Side-chain replacements in a minibinder against a Bacillota immunity protein

A histidine on one of the target's helices, set between hydrophobic side chains and a glutamate, gives this site its mixed polar and greasy character. The target is an Immunity protein 63 domain-containing protein from Bacillota, possibly just one domain of it, and the binder is a 63-residue miniprotein. All structures and effects here are computed, and none has been confirmed by experiment.

Target: MNRHIIYKEIESIAKNHNIRFDEQYLRCGRGLDCGELCVDYSVLEGYILFSYDRASRTYYYSSKDKEEFLYIVFERLCIHNGFEYELKNRKSLNIFSYELNDDTRKVAFEYSLKQLREISVGWMERTFSEYERLLNIRRTNKNVYFDKQEMIFKSK

Starting binder: MSKERIKRIEDRVEAKVRSLFYGKGSNAKIDVKYNEKHDAFVVKMEDYEPLPILAKWVFYLIN

In silico complex, binder last:
Amino acid sequence: MNRHIIYKEIESIAKNHNIRFDEQYLRCGRGLDCGELCVDYSVLEGYILFSYDRASRTYYYSSKDKEEFLYIVFERLCIHNGFEYELKNRKSLNIFSYELNDDTRKVAFEYSLKQLREISVGWMERTFSEYERLLNIRRTNKNVYFDKQEMIFKSK
Amino acid sequence: MSKERIKRIEDRVEAKVRSLFYGKGSNAKIDVKYNEKHDAFVVKMEDYEPLPILAKWVFYLIN
Repeated sequence: MNRHIIYKEIESIAKNHNIRFDEQYLRCGRGLDCGELCVDYSVLEGYILFSYDRASRTYYYSSKDKEEFLYIVFERLCIHNGFEYELKNRKSLNIFSYELNDDTRKVAFEYSLKQLREISVGWMERTFSEYERLLNIRRTNKNVYFDKQEMIFKSK
Repeated sequence: MSKERIKRIEDRVEAKVRSLFYGKGSNAKIDVKYNEKHDAFVVKMEDYEPLPILAKWVFYLIN
């Protein structure tokens, strides 16, 4: 068992579900130490996700439970893809207003949840509540909820 | 944030934007500057309007 086996499994799952797999965002083994996420494996720790910024370790997660590890990896990959999607498709240049900021997050979160659902309905269902919380934090309108049928966030 | 951390983030944002809009290895001129007033990284590219990215969301692009 080595890091290449789990890394190839991640790549295969992404390919099978038409999810963009960004090798600059998620690397196999220790990379350039510039904040990118890296995948490893050890017998003692199990599946490992980590990052370095120069000599400082800025993130560390490990699990012997492969399903839990894959959920964490794909939640991160899918939200990353969601923000890239929003960035490429943004139609307004004035995003410093509160409303445009929330629209940006909404688009990215919706994209991510649709990708997660393609892999696992359960992974999508584990995730949308945190995005509801983030969309409601520091808002005057705290009535944002996720419509699982339409796969969009709505406001009452 | 320190000036050193801001510069590292600017560099990572530039690399991501280059890859996303032009392709890896492109020599397109891209300028990324942190705007303290708006707490945002503003990306300026040839042939595109300025593209602000809020600091609180940049993590999802580069981490």

The binder's first helix meets the target's D53, C34, H80 and E84. Its third strand runs past the target's L87, R90 and F96, and its second helix lies against the target's I79 and F83. Each variant is made from, and compared with, the best design so far, which I call the template. All replacements are in the binder.

For the I62L variant, we'd expect much weaker binding than the template's. Near the end of the second helix, isoleucine only grazes the target's G35, and leucine grazes its Y25 instead. The binder shifts, pulling its L20 off the target's L87 and K88 and its K24 off the target's Q24. Side-chain shape here may help seat the whole binder.

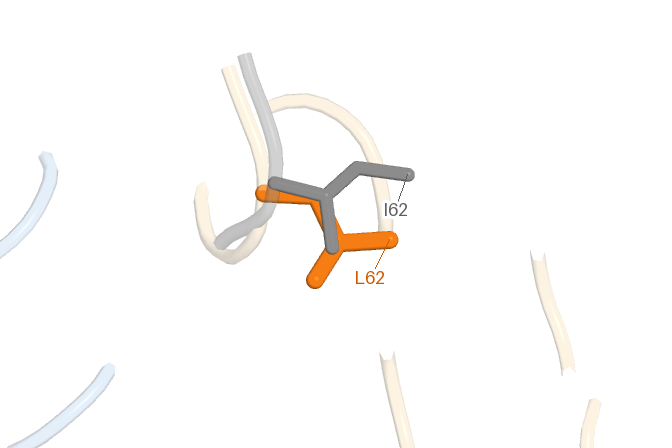
I62L, with no target residue near enough to draw; close-ups show old side chains in gray, new ones in orange and target residues in blue. These views use one predicted model apiece and draw its polar contacts as dashes; the text counts only contacts that most of the models share.

In silico, L20F should lower affinity sharply. This first-helix leucine rests on the target's E84, L87 and K88, and its backbone hydrogen-bonds to K88. Phenylalanine yields no reliable pose, perhaps because a rigid ring fits that surface poorly.

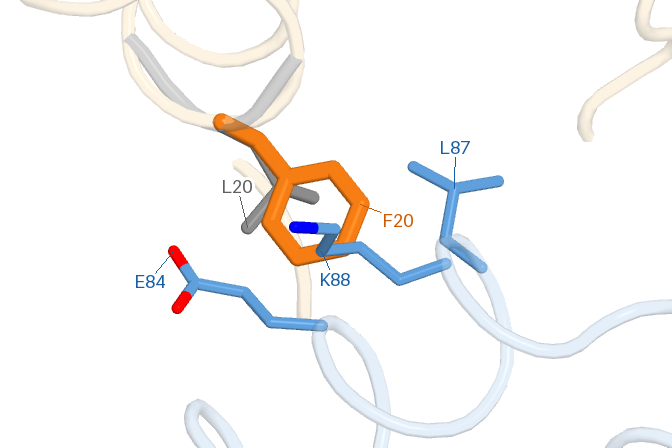
L20F overlaid on the earlier pose, beside the target's E84, L87 and K88.

F21Y+K24E+E49D is predicted to be highly unfavorable for binding. In the template, first-helix F21 lies against the target's L87 and K88, while loop residues K24 and E49 touch its Q24 and L93. The variant adds a hydroxyl, reverses a charge and shortens an acid. It has no dependable placement, and the three effects can't be separated.

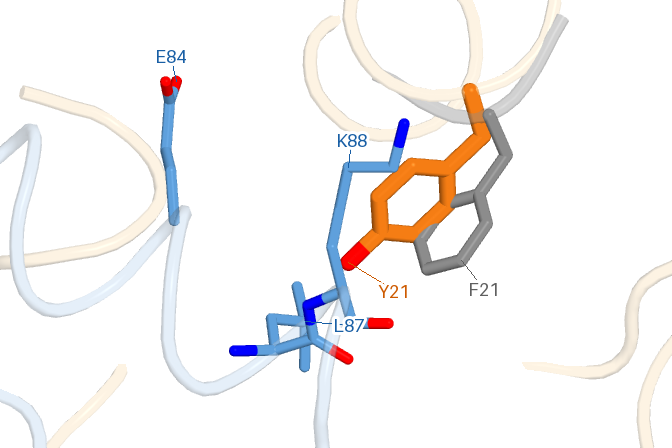
F21Y overlaid on the earlier pose, with the target's E84, L87 and K88.

With P50N+L54M+I62Y, modelled engagement of the target falls far below the template's. Loop residue P50 brushes the target's L93, strand residue L54 rests on its N101, and I62 skims its G35. No convincing complex forms. Lost proline rigidity or extra bulk at 62 could contribute, but neither is isolated.

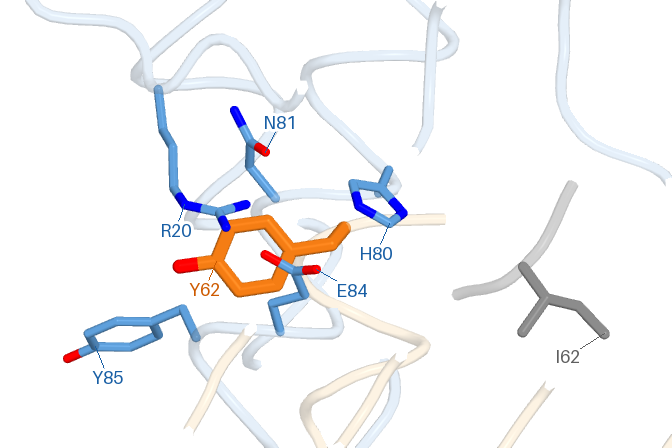
I62Y overlaid on the earlier pose, near the target's H80, N81, E84 and Y85.

For H38N+L54Y+N63R, we'd expect binding to be far weaker. The template's loop residue H38 leans on the target's F96, L54 meets its N101, and the terminal N63 makes backbone hydrogen bonds with its Y25 and R76. The variant's pose is unresolved. An arginine near the target's R76 might be repelled, though either other replacement could be responsible.

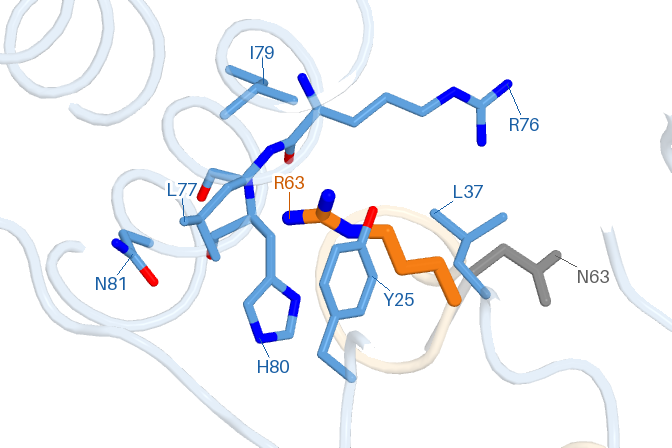
N63R overlaid on the earlier pose, among the target's Y25, R76, I79 and H80.

K24L should, by the calculation, cost a great deal of affinity. The loop lysine lies against the target's Q24, and with leucine the binder finds no settled position. A polar side chain may suit this spot next to an amide, though so modest a contact hardly explains the size of the loss.

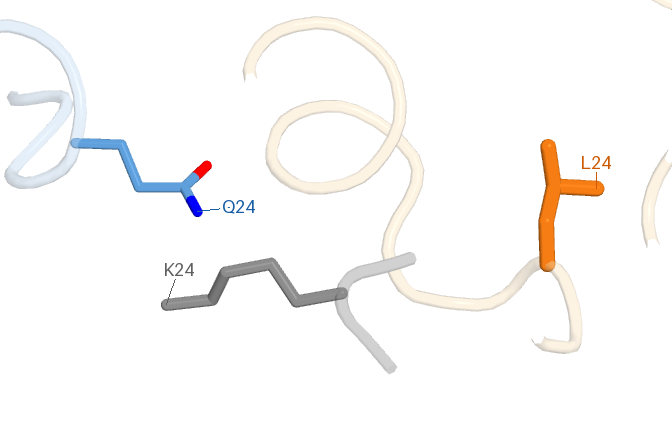
K24L overlaid on the earlier pose, next to the target's Q24.

A40D comes out as strongly unfavorable for predicted binding. This second-strand alanine sits against the target's F96, and the aspartate variant can't be placed with confidence. Pressing a carboxylate against a phenyl ring probably strips away water without supplying a polar partner.

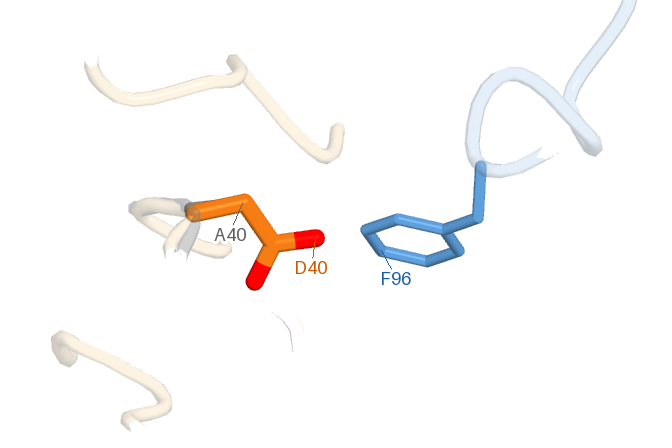
A40D overlaid on the earlier pose, facing the target's F96.

L20N leaves computed engagement greatly reduced. Asparagine is close to leucine in size, but gives no trustworthy pose. Its amide is presumably a poor match for the target's L87 and the hydrocarbon stems of E84 and K88. Together with L20F, this suggests that both shape and hydrophobicity matter.

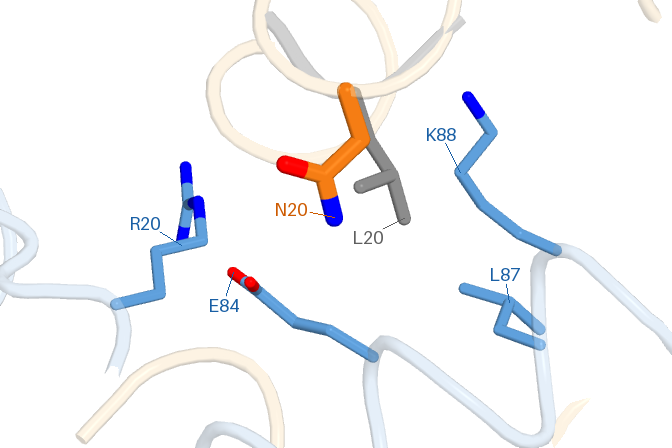
L20N overlaid on the earlier pose, with the target's E84, L87 and K88.

For the D47G variant, we'd expect stronger binding than the template's. Neither residue at this loop position keeps a contact with the target, and the binder's L20 even loses its packing on the target's L87 and K88, so contacts don't explain the gain. Glycine may let the loop relax. D47G joins the template.

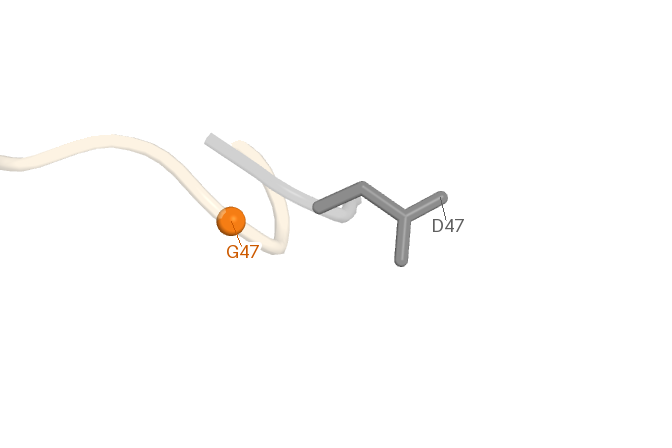
D47G, with no target residue close enough to draw.

In silico, P52A should leave affinity about where it is. Alanine keeps this strand position's backbone hydrogen bond to the target's R90 and its packing on I95, but no longer reaches F96. Elsewhere, the binder's L20 regains the target's K88, while its Y60 loses a backbone hydrogen bond to the target's H80. The proline ring looks dispensable, but the template keeps it.

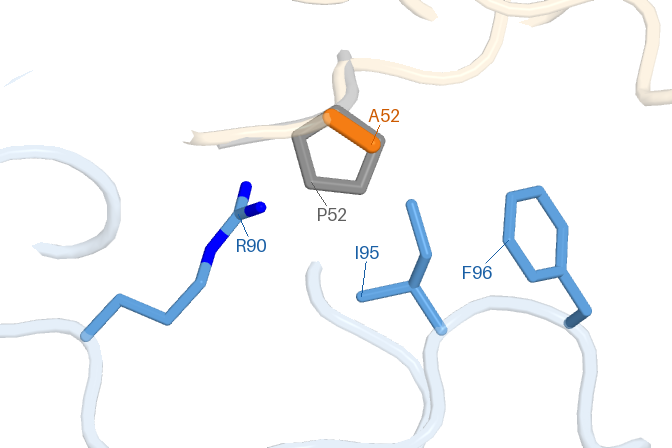
P52A beside the target's R90, I95 and F96.

R12Q+Y60A+L61I is predicted to be very unfavorable for binding. First-helix R12 touches the target's C34 and hydrogen-bonds to its backbone. In the second helix, Y60 covers the target's I79 and F83, L61 covers its F83, E84 and L87, and both backbones bond to its H80. No credible pose remains. Removing a ring and moving a branch point plausibly spoils this hydrophobic patch, although the shorter residue at 12 may also matter.

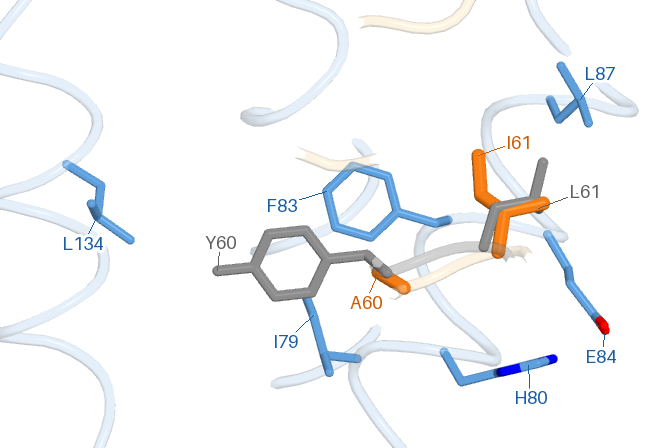
L61I and Y60A with the target's I79, H80, F83, E84 and L87.

With V17M, modelled engagement drops steeply. Both side chains at this first-helix position just brush the target's L87. The binder's L20 recovers the target's L87 and K88, but F21 loses its packing on L87, and K24 and Y60 lose hydrogen bonds to the target's Q24 and H80. The longer methionine seems to disturb its neighbors without adding grip of its own.

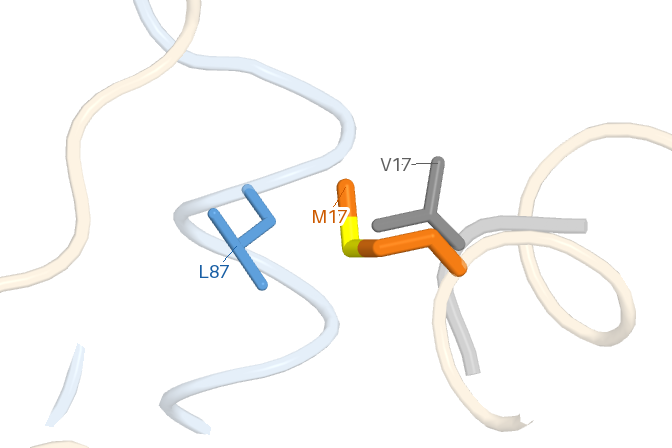
V17M next to the target's L87.

For K24E alone, we'd expect binding on par with the template's. Lysine here hydrogen-bonds to and rests on the target's Q24, whereas glutamate scarcely reaches it. Neither that bond nor the positive charge appears essential, so the trouble with leucine may be its hydrophobicity. It also points to F21Y or E49D in the earlier triple, although the template has since changed. Lysine stays.

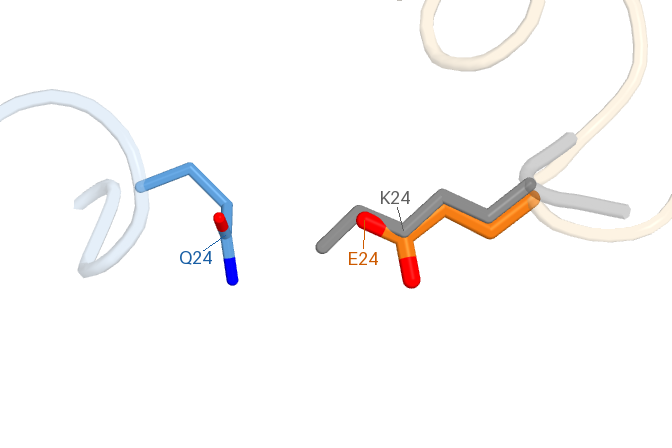
K24E next to the target's Q24.

R12K+F21L+L61V should reduce computed affinity drastically. Lysine keeps the charge but lacks the guanidinium that R12 offers the target's C34 backbone. The other two replacements shrink side chains that meet the target's L87, with F21 also covering its K88 and L61 its F83 and E84. The binder has no reliable placement, so individually conservative changes can add up badly, or one may be less conservative than it looks.

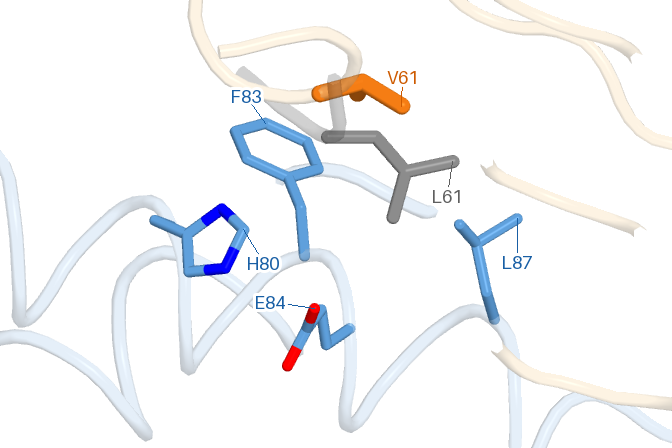
L61V among the target's H80, F83, E84 and L87.

K56N is predicted to be favorable for binding. Neither residue holds a steady contact from this second-helix position. In the starting design, though, the lysine sits close to the target's R105, so removing a positive charge may ease repulsion from a basic region. K56N is carried forward.

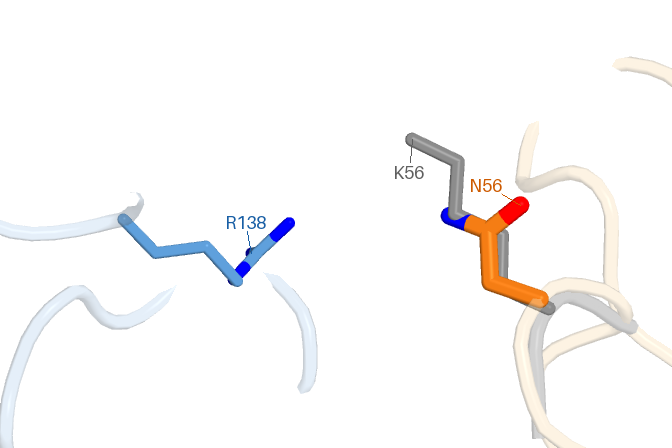
K56N with the target's R138.

With N56D, modelled engagement is comparable to the template's. Aspartate makes only glancing contact with the target's R138, where asparagine has no lasting contact. Removing the lysine therefore seems more useful than supplying an acid, and asparagine is retained.

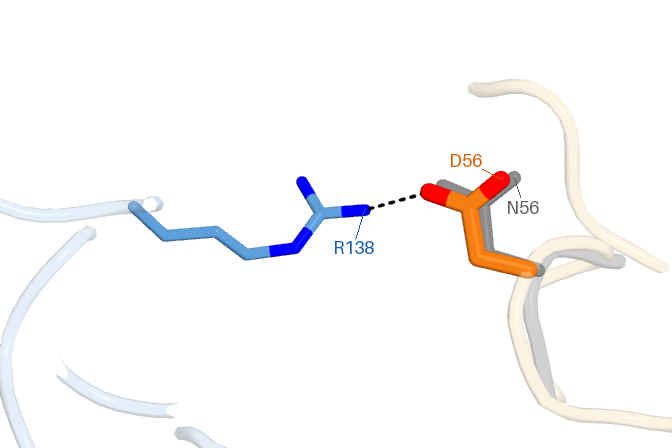
N56D with the target's R138.

For the E4D variant, we'd expect essentially unchanged binding. Early in the first helix, glutamate has no stable partner, while aspartate forms a salt bridge with the target's R54. An ion pair at the rim may barely repay the cost of displacing water. The template keeps E4.

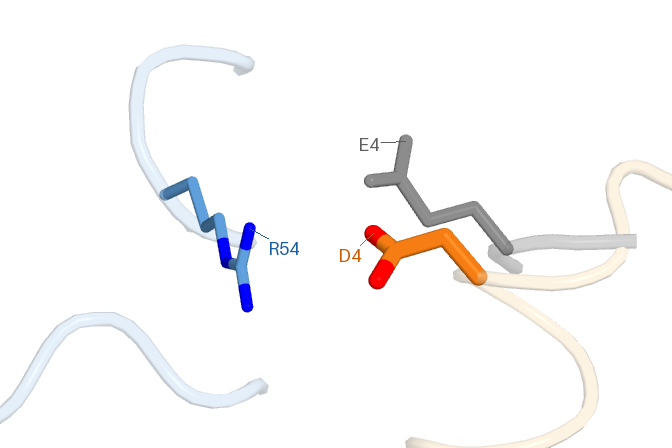
E4D beside the target's R54.

In silico, L20Y should lower affinity substantially. In this template, leucine rests on the target's E84 and bonds through its backbone to K88. Tyrosine, like phenylalanine, gives no dependable pose, which supports the idea that a ring doesn't fit here.

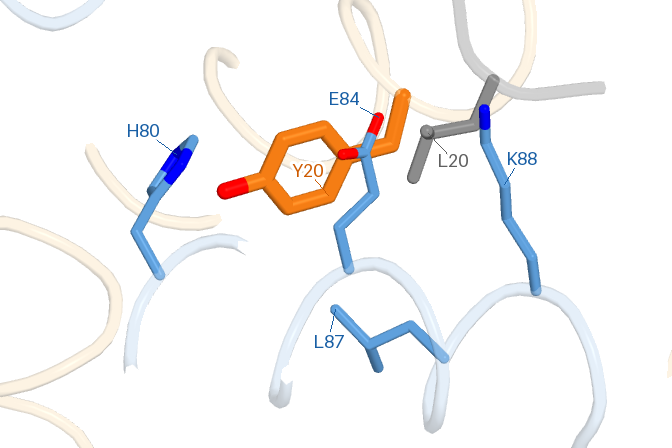
L20Y with the target's H80, E84, L87 and K88.

Y48R+L54D+W57D is favorable for predicted binding. Loop position 48 has no steady target contact before or after. On the third strand, D54 forms a salt bridge with the target's R138, where leucine by now has no lasting partner. In the second helix, D57 still lies against the target's F83 and R105, as tryptophan does. The binder's A40 and E49 also regain the target's F96 and L93. Acids plausibly suit this arginine-rich side, but no replacement can be credited alone. All three join the template.

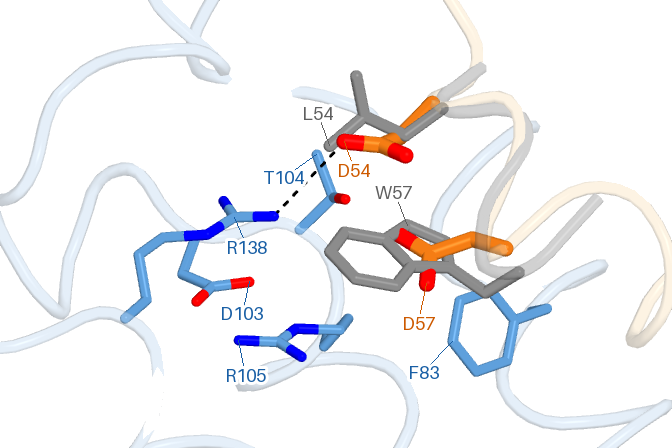
W57D and L54D near the target's F83, R105 and R138.

The best design overall is thus D47G+Y48R+L54D+K56N+W57D. It has a confidently modelled interface and is predicted to bind far better than the start.

Final binder: MSKERIKRIEDRVEAKVRSLFYGKGSNAKIDVKYNEKHDAFVVKMEGREPLPIDANDVFYLIN

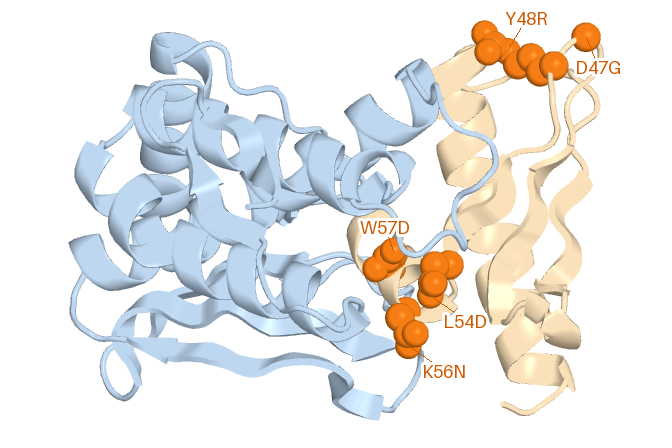
The whole final complex, with the target in pale blue, the binder in pale orange and side chains that differ from the start as orange spheres.

The predictions favor a binder that covers the target's I79, F83 and L87 and the stems of E84 and K88 with well-fitted hydrophobic side chains. That means leucine at binder position 20, with neither a ring nor an amide, supported by F21, L51, I53, Y60 and L61, though these last are untested individually. Around that patch, the modelled binder pairs R8 with the target's D53, R12 with its C34 backbone, and K16 with its H80 and E84, and uses backbone hydrogen bonds from positions 52, 61 and 63.

Toward the target's R105 and R138, the predictions favor a neutral or acidic residue over lysine at binder position 56 and, as part of a combined change, aspartates at 54 and 57. They also favor glycine at 47 and a small nonpolar residue at 40, while accepting either charge at 24. The replacements they disfavor include an acid facing the target's F96, leucine at binder position 24, methionine at 17 and leucine at 62, the last two despite how little those positions touch the target.